# Fitting a minibinder to a tetraphosphatase loop and its charged surroundings

How do you grip a surface that combines a loop of polar backbone groups and aromatic rings, a small patch of valines, and a scattering of positive charges? Polar groups need partners to replace the water they lose, while nonpolar ones need a close fit. That is the problem posed by our target, a symmetrical bis(5'-nucleosyl)-tetraphosphatase from Carnobacteriaceae.

Here is the target: MLNEQKRQSILEVLETQISKKRYEHVLRVEKKAIELATAYNVDVEKCQYAALLHDYAKEWSMEQYQVILNKYALDMTMLDYGSEILHGPVAAMIANEQFHIKDKDILDAIFYHTIGHDVMSDVAKVLFVADYIEDGRTFHGVVEARVLARQSLDSAIVYKLQQTIMFLAQKKVPIFPDTIKAYNTWISKF

And here is the starting minibinder, 91 residues long: GPVEEFIEIAELLLRLQSEADELNIFDADEDDDPEHQELGRQVVKALEYMVEKRRQGKLSLTPEELAAYRDLAARAAAAVRRAAEERRRQQ

The two are predicted to dock like this:
């Protein structure tokens, strides 16, 4: 479990960065991440760090995203896919820079939590699923995702990737190529 | 029969949930309307209850449960219809 004093210090900063609704979502993600990490014997403390910080930059402007992408020489083509693709990578850089997190599992979990990735650590798997099935979610497919998550993290990951691609295709919006690559890799394991 | 009724109401609630997603009205992150948020929660609770019933091999609802879920579906459909009309006016 994450040290309570450290947790409170993170929450105090987080409250200045995001709306109350986003903050409550983050707390629900943390709770779900603890549940999943415990059930699947994944490092709970790392999962808490990833959960608490994953949406840090969710409400940032496009100009703020551009600053971080330039500073860390990240893939500028992410700008073509919007804040859903951008806020994870940006939050990972802030977690490292401002919160001094060096652990690759935590940083990758945050970085890829919407994009997905071909190779996901157990921490990344937990965050990816927890963000999708936290107790406040009411979107189409959430009940099926929760059923699959009880069977395995991998089943829920494949479902989330599938549903994301279907949703974006139906909305006729571009799909970030790394998300398609992640889906192709994950479906080949089934 | 009772199995068909169970399946029909589950499929209806799932379809309404999908339509609500397209309109961004049941998601607390996308919609501030408390009635929409409560409908979204009720639809999820109904679907979770039916998933549990199915896991137990009990593909049936009592008449009272079926009536309640048909009422929920009607209220969800009305919210979806109103939101679709609102979106059209803003285009």
């Amino acid at each position: 479990m994450l040290n309570e004093q450290k947790r409170q210090s993170i929450l105090e900063v987080l409250e200045t960065q995001i709306s109350k609704k986003r903050y409550e979502h983050v707390l629900r993600v943390e709770k779900k991440a603890i549940e999943l990490a415990t059930a699947y014997n994944v490092d709970v403390e790392k999962c808490q760090y990833a959960a608490l910080l994953h949406d840090y930059a969710k409400e940032w402007s496009m100009e703020q995203y551009q600053v971080i992408l330039n500073k860390y020489a990240l893939d500028m083509t992410m700008l073509d896919y919007g804040s859903e693709i951008l806020h994870g990578p940006v939050a990972a850089m802030i977690a490292n820079e401002q919160f001094h997190i060096k652990d690759k599992d935590i940083l990758d979990a945050i970085f890829y939590h919407t994009i997905g990735h071909d190779v996901m650590s157990d921490v990344a798997k937990v965050l990816f699923v927890a963000d999708y099935i936290e107790d406040g979610r009411t979107f189409h497919g959430v009940v099926e995702a929760r059923v699959l998550a009880r069977q395995s993290l991998d089943s829920a990951i494949v479902y989330k990737l599938q549903q994301t691609i279907m949703f974006l295709a139906q909305k006729k919006v571009p799909i970030f190529p790394d998300t398609i690559k992640a889906y192709n890799t994950w479906i080949s394991k089934f | 029969g009772p199995v068909e009724e169970f399946i029909e109401i589950a499929e209806l609630l799932l379809r309404l949930q999908s339509e609500a997603d397209e309109l961004n009205i049941f998601d607390a992150d996308e919609d501030d309307d408390p009635e929409h948020q409560e409908l979204g929660r009720q639809v999820v609770k109904a679907l979770e209850y039916m998933v549990e019933k199915r896991r137990q091999g009990k593909l049936s609802l009592t008449p009272e449960e079926l009536a309640a879920y048909r009422d929920l579906a009607a209220r969800a459909a009305a919210a979806v219809r109103r939101a679709a009309e609102e979106r059209r006016r803003q285009q």

All the structures are predicted, and every binding outcome is computed from their interfaces rather than measured. Each trial makes its replacements in the best binder so far, the incumbent, and is judged against it.

## Helix 1 and the adjoining loop

We begin with Ser18Lys/Asp27Ser, which brings a gain in predicted affinity. On the binder's helix 1, lysine rests against target His140, as serine did. In the binder's loop, Asp27 grazes target Arg137 and Thr138, whereas serine grazes only Thr138. Lysine may offer the histidine ring more surface, but the contacts change little, and we cannot credit either replacement alone. Both go forward in the new incumbent.

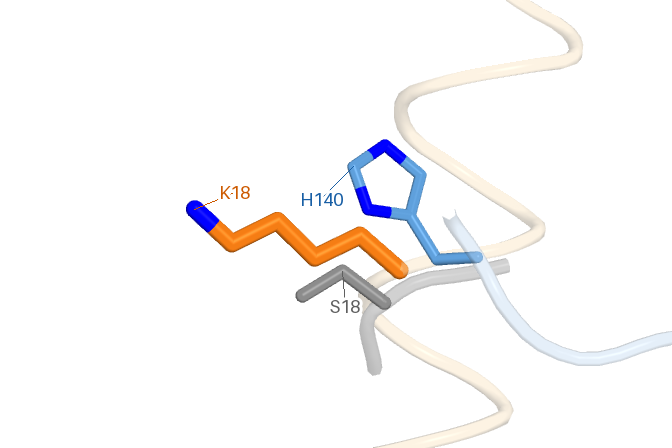
Ser18Lys beside target His140, with the old side chain in gray, the new one in orange and the target in blue. Each close-up shows one of several predicted models, with close polar atoms joined by dashes; the text counts only contacts that most of the models share.

Under Asp29Met, modelled binding is essentially unaffected. The aspartate, in the binder's loop, forms a salt bridge with target Arg22. Methionine gives that up and lies against target Lys21 and Arg22. Lysine and arginine carry their charges on hydrocarbon stems, so nonpolar contact plausibly makes up for the lost charge pair. The incumbent keeps Asp29.

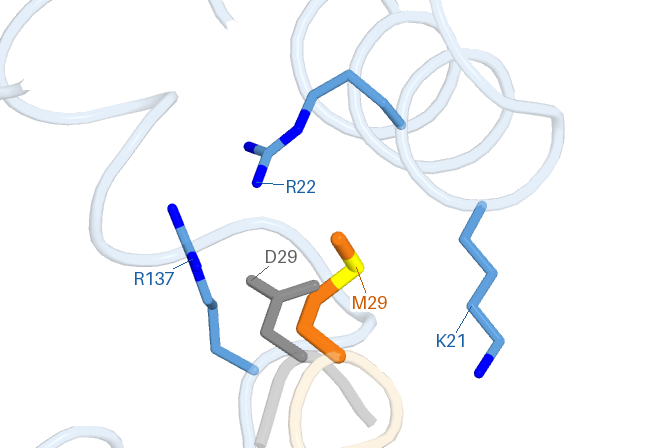
Asp29Met with target Lys21, Arg22 and Arg137.

The Asp21Thr variant is predicted to bind more strongly. Old and new residues on helix 1 both sit against target Phe139 and His140 and hydrogen-bond to the His140 backbone. Threonine may suit this spot because it keeps that bond without holding a charge in a partly sheltered place. Two hydrogen bonds also appear elsewhere, between binder Glu22 and target Gln170, and between the backbone of binder Asp31 and target Lys21. Thr21 joins the incumbent.

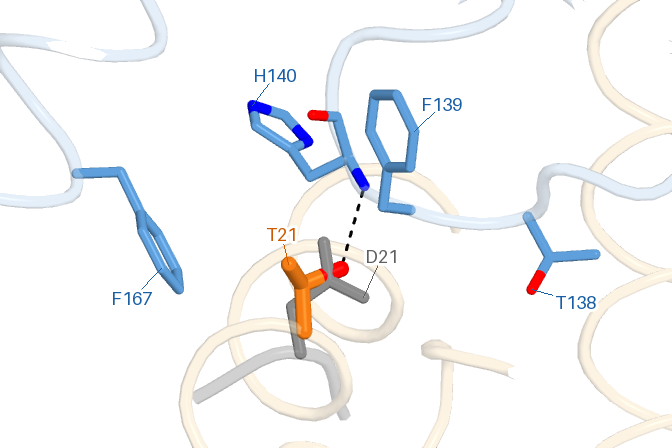
Asp21Thr among target Thr138, Phe139, His140 and Phe167.

Think of Phe26Ser/Asp29Ala as a downgrade to predicted binding. In the binder's loop, position 26 keeps its backbone hydrogen bond to target Thr138. Ala29 loses the salt bridge to target Arg22 and only brushes that residue and its neighbour Lys21. Binder Thr21 also loses its packing against target Phe139 and His140. Alanine may be too short to compensate as methionine seemed to, or removing the ring may unsettle the loop. This trial cannot separate the two, and neither is kept.

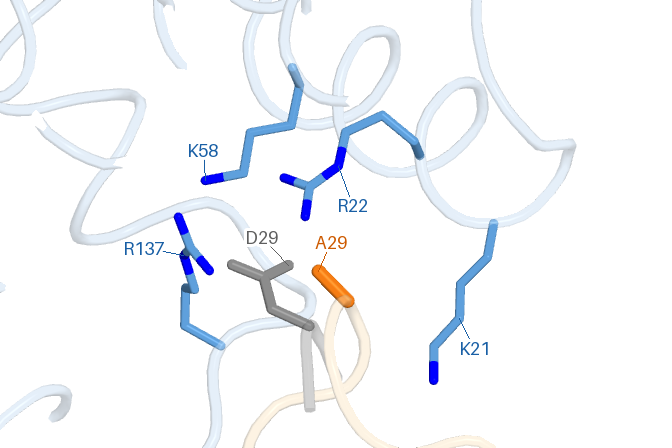
Asp29Ala with target Lys21, Arg22, Lys58 and Arg137.

As for Gln17Lys, the binder is expected to hold the target far more loosely. Gln17, on helix 1, hydrogen-bonds to the backbone of target Thr138 and Phe139 while nestling against Phe139 and His140. With lysine, the binder cannot be placed reliably, so we have no new contacts to read. A glutamine amide both donates and accepts hydrogen bonds, whereas lysine only donates and adds a charge, which probably suits this stretch of backbone poorly. Gln17 stays.

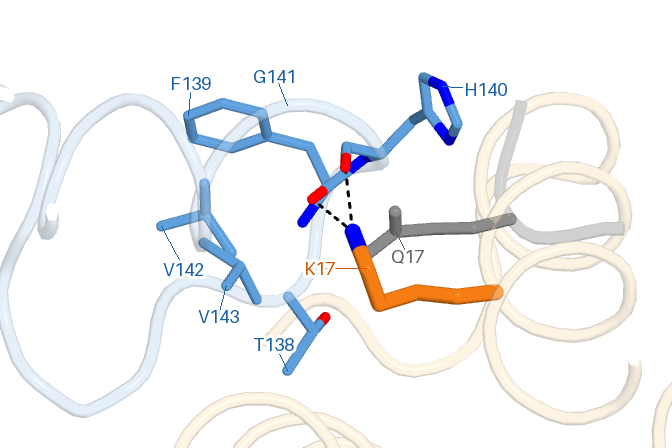
Gln17Lys with the target stretch from Thr138 to Val143.

## The two helices and the acidic stretch between them

In this model, Gly40Tyr appears to leave the binder far worse at binding. Gly40, on helix 2, scarcely reaches target Thr138. Tyrosine presses against it, as binder Phe26 now does too, and binder Val44 picks up target Val142. So here is a poorer design with added contacts, which do not explain the result. Perhaps a large ring where there was no side chain strains the fit. The incumbent retains glycine.

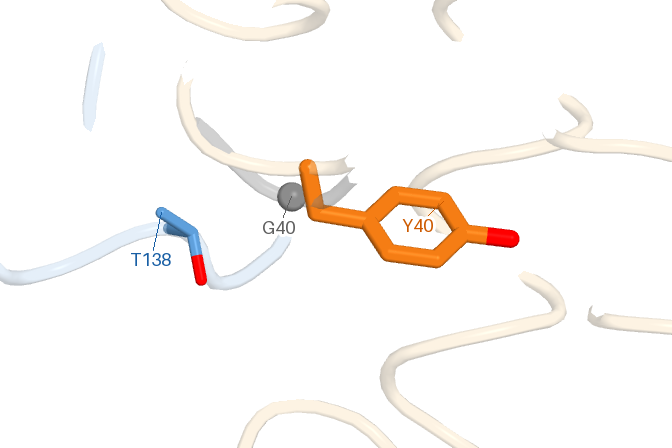
Gly40Tyr next to target Thr138.

The Glu22Thr trial ends in rough parity for predicted affinity. On helix 1, Glu22 hydrogen-bonds to target Gln170 and, through its own backbone, to target Lys171. The shorter threonine keeps only a glancing contact with Gln170. Those bonds may be worth little overall, as often happens when water can stand in for a partner. The incumbent is unchanged.

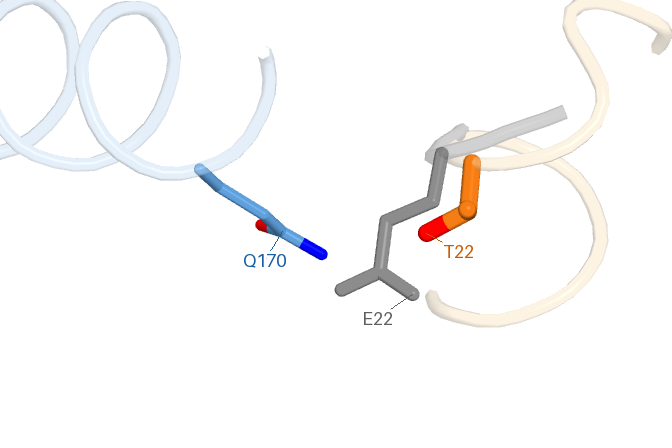
Glu22Thr next to target Gln170.

Under Asp32Val, computed binding is worse. Asp32, in the binder's loop, forms a salt bridge with target Lys21, while valine finds no lasting contact. Binder Glu30 comes to lie against that lysine, but binder Asp31 loses its backbone hydrogen bond to it, and the bridge from binder Asp29 to target Arg22 goes too. This suggests that Asp32 helps position the whole acidic stretch against the basic patch. We keep it.

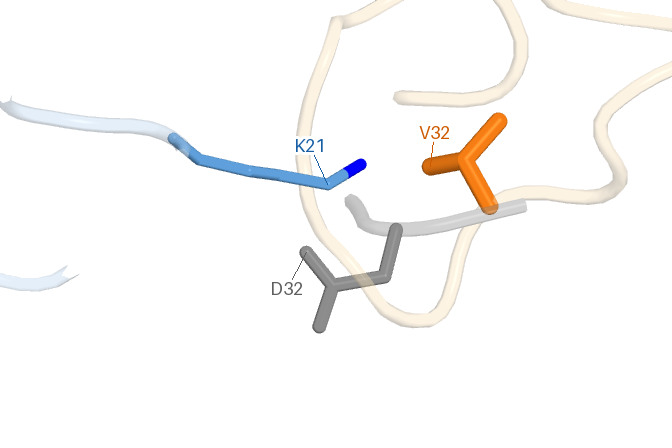
Asp32Val beside target Lys21.

## Helix 2 and the target's valines

The Leu47Trp variant is predicted to bind far less strongly. Leucine and tryptophan both lean on target Val143, which lies in a helix. Binder Arg55 also moves away from target Arg150, but separating like charges should, if anything, help. The contacts therefore leave the loss unexplained, though the broad indole may be too bulky between these helices. Leu47 remains.

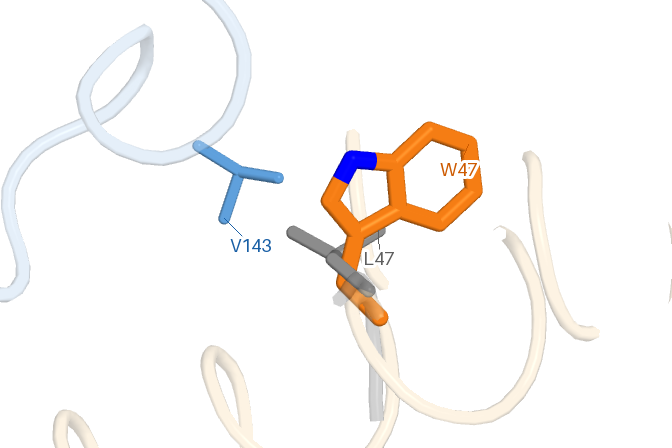
Leu47Trp opposite target Val143.

Think of Leu47Phe as a downgrade in modelled binding, milder than with tryptophan. Phenylalanine preserves the contact with target Val143, and the same two arginines separate. Binder Leu14 gains contact with target His140, while binder Asp31 loses its backbone bond to target Lys21. Leucine ranks above phenylalanine, and phenylalanine above tryptophan, which fits a space that suits a modest aliphatic side chain. The incumbent keeps leucine.

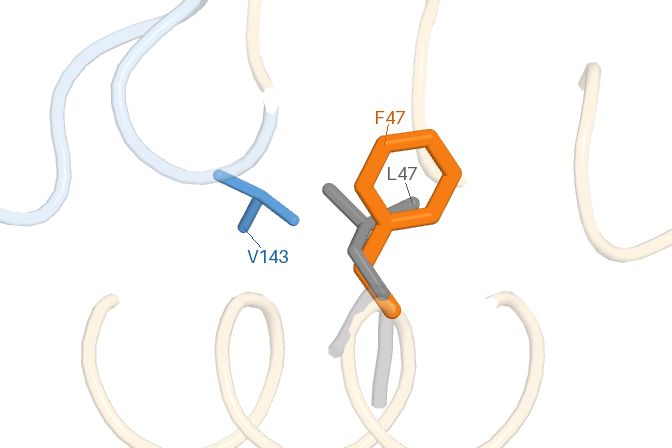
Leu47Phe opposite target Val143.

Turning to Val44Ser/Val51Asn, we get a far looser predicted hold on the target. On helix 2, serine still meets target Thr138, as Val44 did. Val51 skims target Val143 and Val147, and asparagine skims only Val143. Binder Leu14 again gains contact with target His140. Two nonpolar side chains have become polar, so they may shed water without finding good hydrogen-bond partners. We cannot say which matters more, and both valines stay.

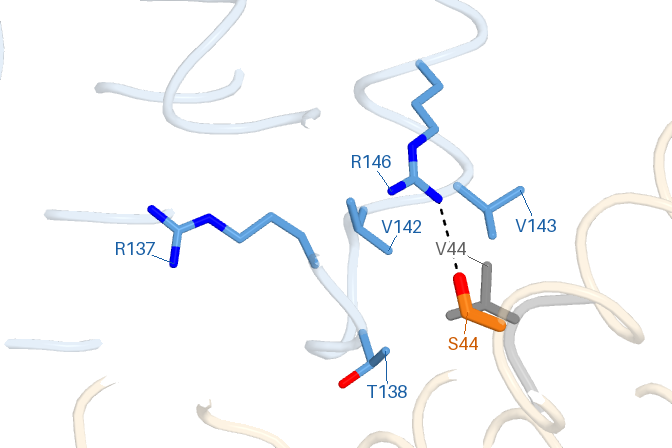
Val44Ser among target Arg137, Thr138, Val142, Val143 and Arg146.

## The target's loop and its surroundings

In this model, Lys18Leu appears to leave the binder no better or worse at binding. Either side chain extends from helix 1 to lie against target His140. The positive charge thus seems dispensable, and the hydrocarbon portion that both offer may be all this contact uses. Lys18 remains in the incumbent.

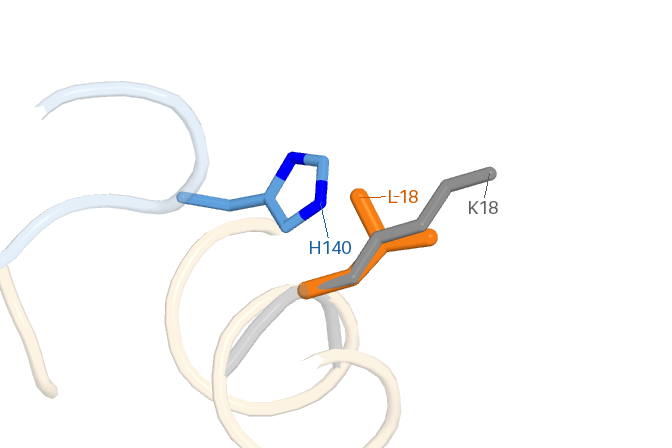
Lys18Leu beside target His140.

Phe26Arg brings a loss of predicted affinity. This loop position hydrogen-bonds to target Thr138 through its backbone both before and after, so the contacts offer no explanation. One possibility is that the phenyl ring helps shape the binder's loop in a way that a flexible, charged side chain cannot. Phe26 is retained.

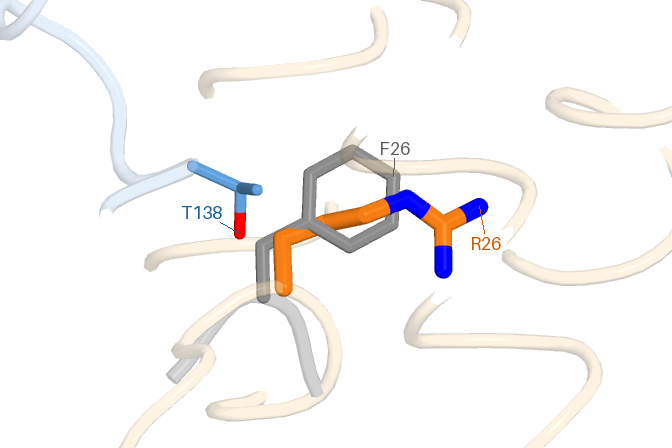
Phe26Arg beside target Thr138.

Under Gln17Lys/Gln56Arg, predicted binding is far worse. In the incumbent, Gln17 bonds to the backbone of target Thr138 and Phe139, while Gln56, on helix 2, has no persistent contact with the target. The variant yields no trustworthy arrangement of the complex. Since Gln17Lys alone produces a large loss, it probably accounts for this one, and Gln56Arg evidently does not rescue it. Neither goes forward.

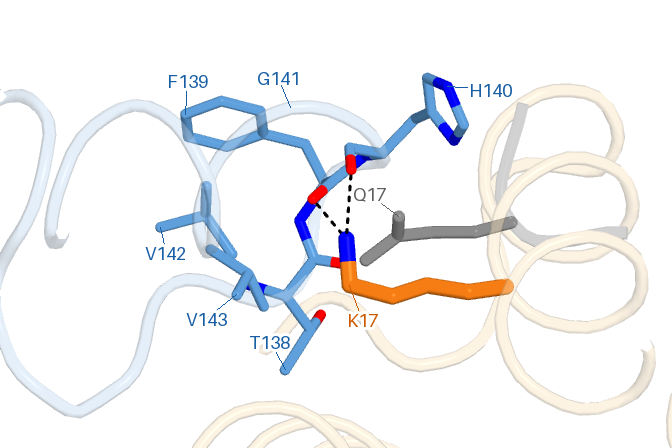
Gln17Lys with target Thr138, Phe139, His140, Gly141, Val142 and Val143.

The Phe26Asp variant is expected to bind less strongly. Aspartate keeps the backbone bond to target Thr138 and adds contact with target Phe139. However, binder Thr21 loses its packing against that ring, and the hydrogen bonds from binder Glu22 to target Gln170 and from binder Asp31 to target Lys21 disappear. With both charges now faring worse at position 26, the missing nonpolar ring looks like the common cause, which also fits the earlier pair containing serine. Phe26 stays.

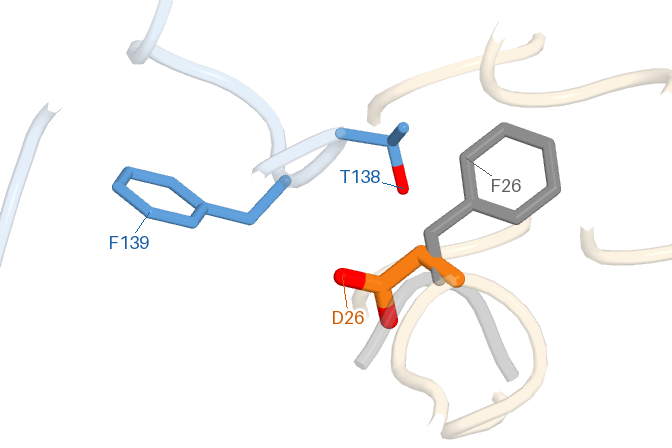
Phe26Asp with target Thr138 and Phe139.

Think of Arg41Leu as an upgrade to predicted binding. Arg41, on helix 2, hardly meets target Thr138, whereas leucine settles against both Gly136 and Thr138 of the target. The binder's loop adjusts too: Phe26 trades its backbone bond to Thr138 for packing, and Ser27 gains hydrogen bonds to that threonine involving the backbone of each. Binder Thr21 gives up its packing against target His140. A compact, uncharged side chain plausibly lets helix and loop close around the threonine together. Leu41 enters the incumbent.

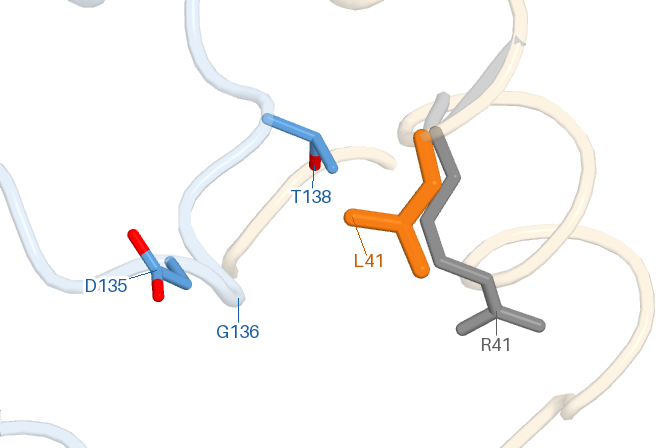
Arg41Leu with target Asp135, Gly136 and Thr138.

As for Asn24Gln, the binder is predicted to hold the target much as the incumbent does. Asn24, in the binder's loop, hydrogen-bonds to target Lys171. Glutamine carries the same amide one carbon farther out and makes only slight contact with that lysine. As at position 22, a hydrogen bond to this part of the target seems to contribute little. Asn24 stays.

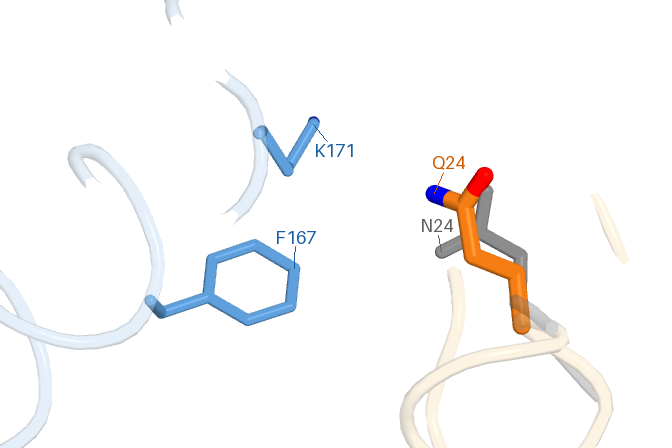
Asn24Gln with target Phe167 and Lys171.

## The interface as a whole

The best design overall carries Ser18Lys/Asp21Thr/Asp27Ser/Arg41Leu. Its predicted binding is far better than that of the starting design, and its interface is modelled with confidence.

Here is its sequence: GPVEEFIEIAELLLRLQKEATELNIFSADEDDDPEHQELGLQVVKALEYMVEKRRQGKLSLTPEELAAYRDLAARAAAAVRRAAEERRRQQ

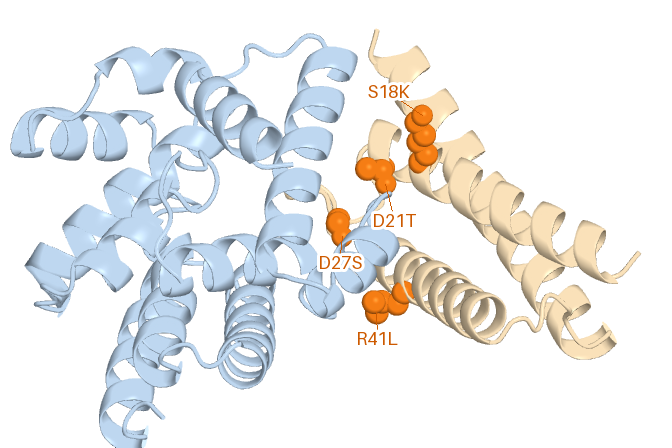
The whole final complex, with the target in pale blue, the binder in pale orange and the side chains that differ from the start as orange spheres.

So what does this target want? The predictions favor a binder that closely surrounds the target's loop from Gly136 to His140. On binder helix 1, that means glutamine at 17 and a small, neutral threonine at 21, both hydrogen-bonding to the target's backbone, with either lysine or leucine at 18. On helix 2, they favor glycine at 40, leucine at 41 and 47, and valines at 44 and 51, although those two were tested only together.

In the binder's loop, they favor phenylalanine at 26 beside target Thr138 and aspartate at 32 facing target Lys21, while position 29 accepts aspartate or methionine. Binder Ser27 bonds to target Thr138 and binder Glu48 pairs with target Arg146, but no trial isolates either. The hydrogen bonds from binder positions 22 and 24 appear individually expendable.

The predictions argue against lysine at 17, a charge at 26, valine at 32, aromatic bulk at 40 or 47, and making 44 and 51 polar together. Overall, they favor neutral hydrogen-bond partners for the target's backbone, modest nonpolar side chains around them, and an acidic group facing the basic patch.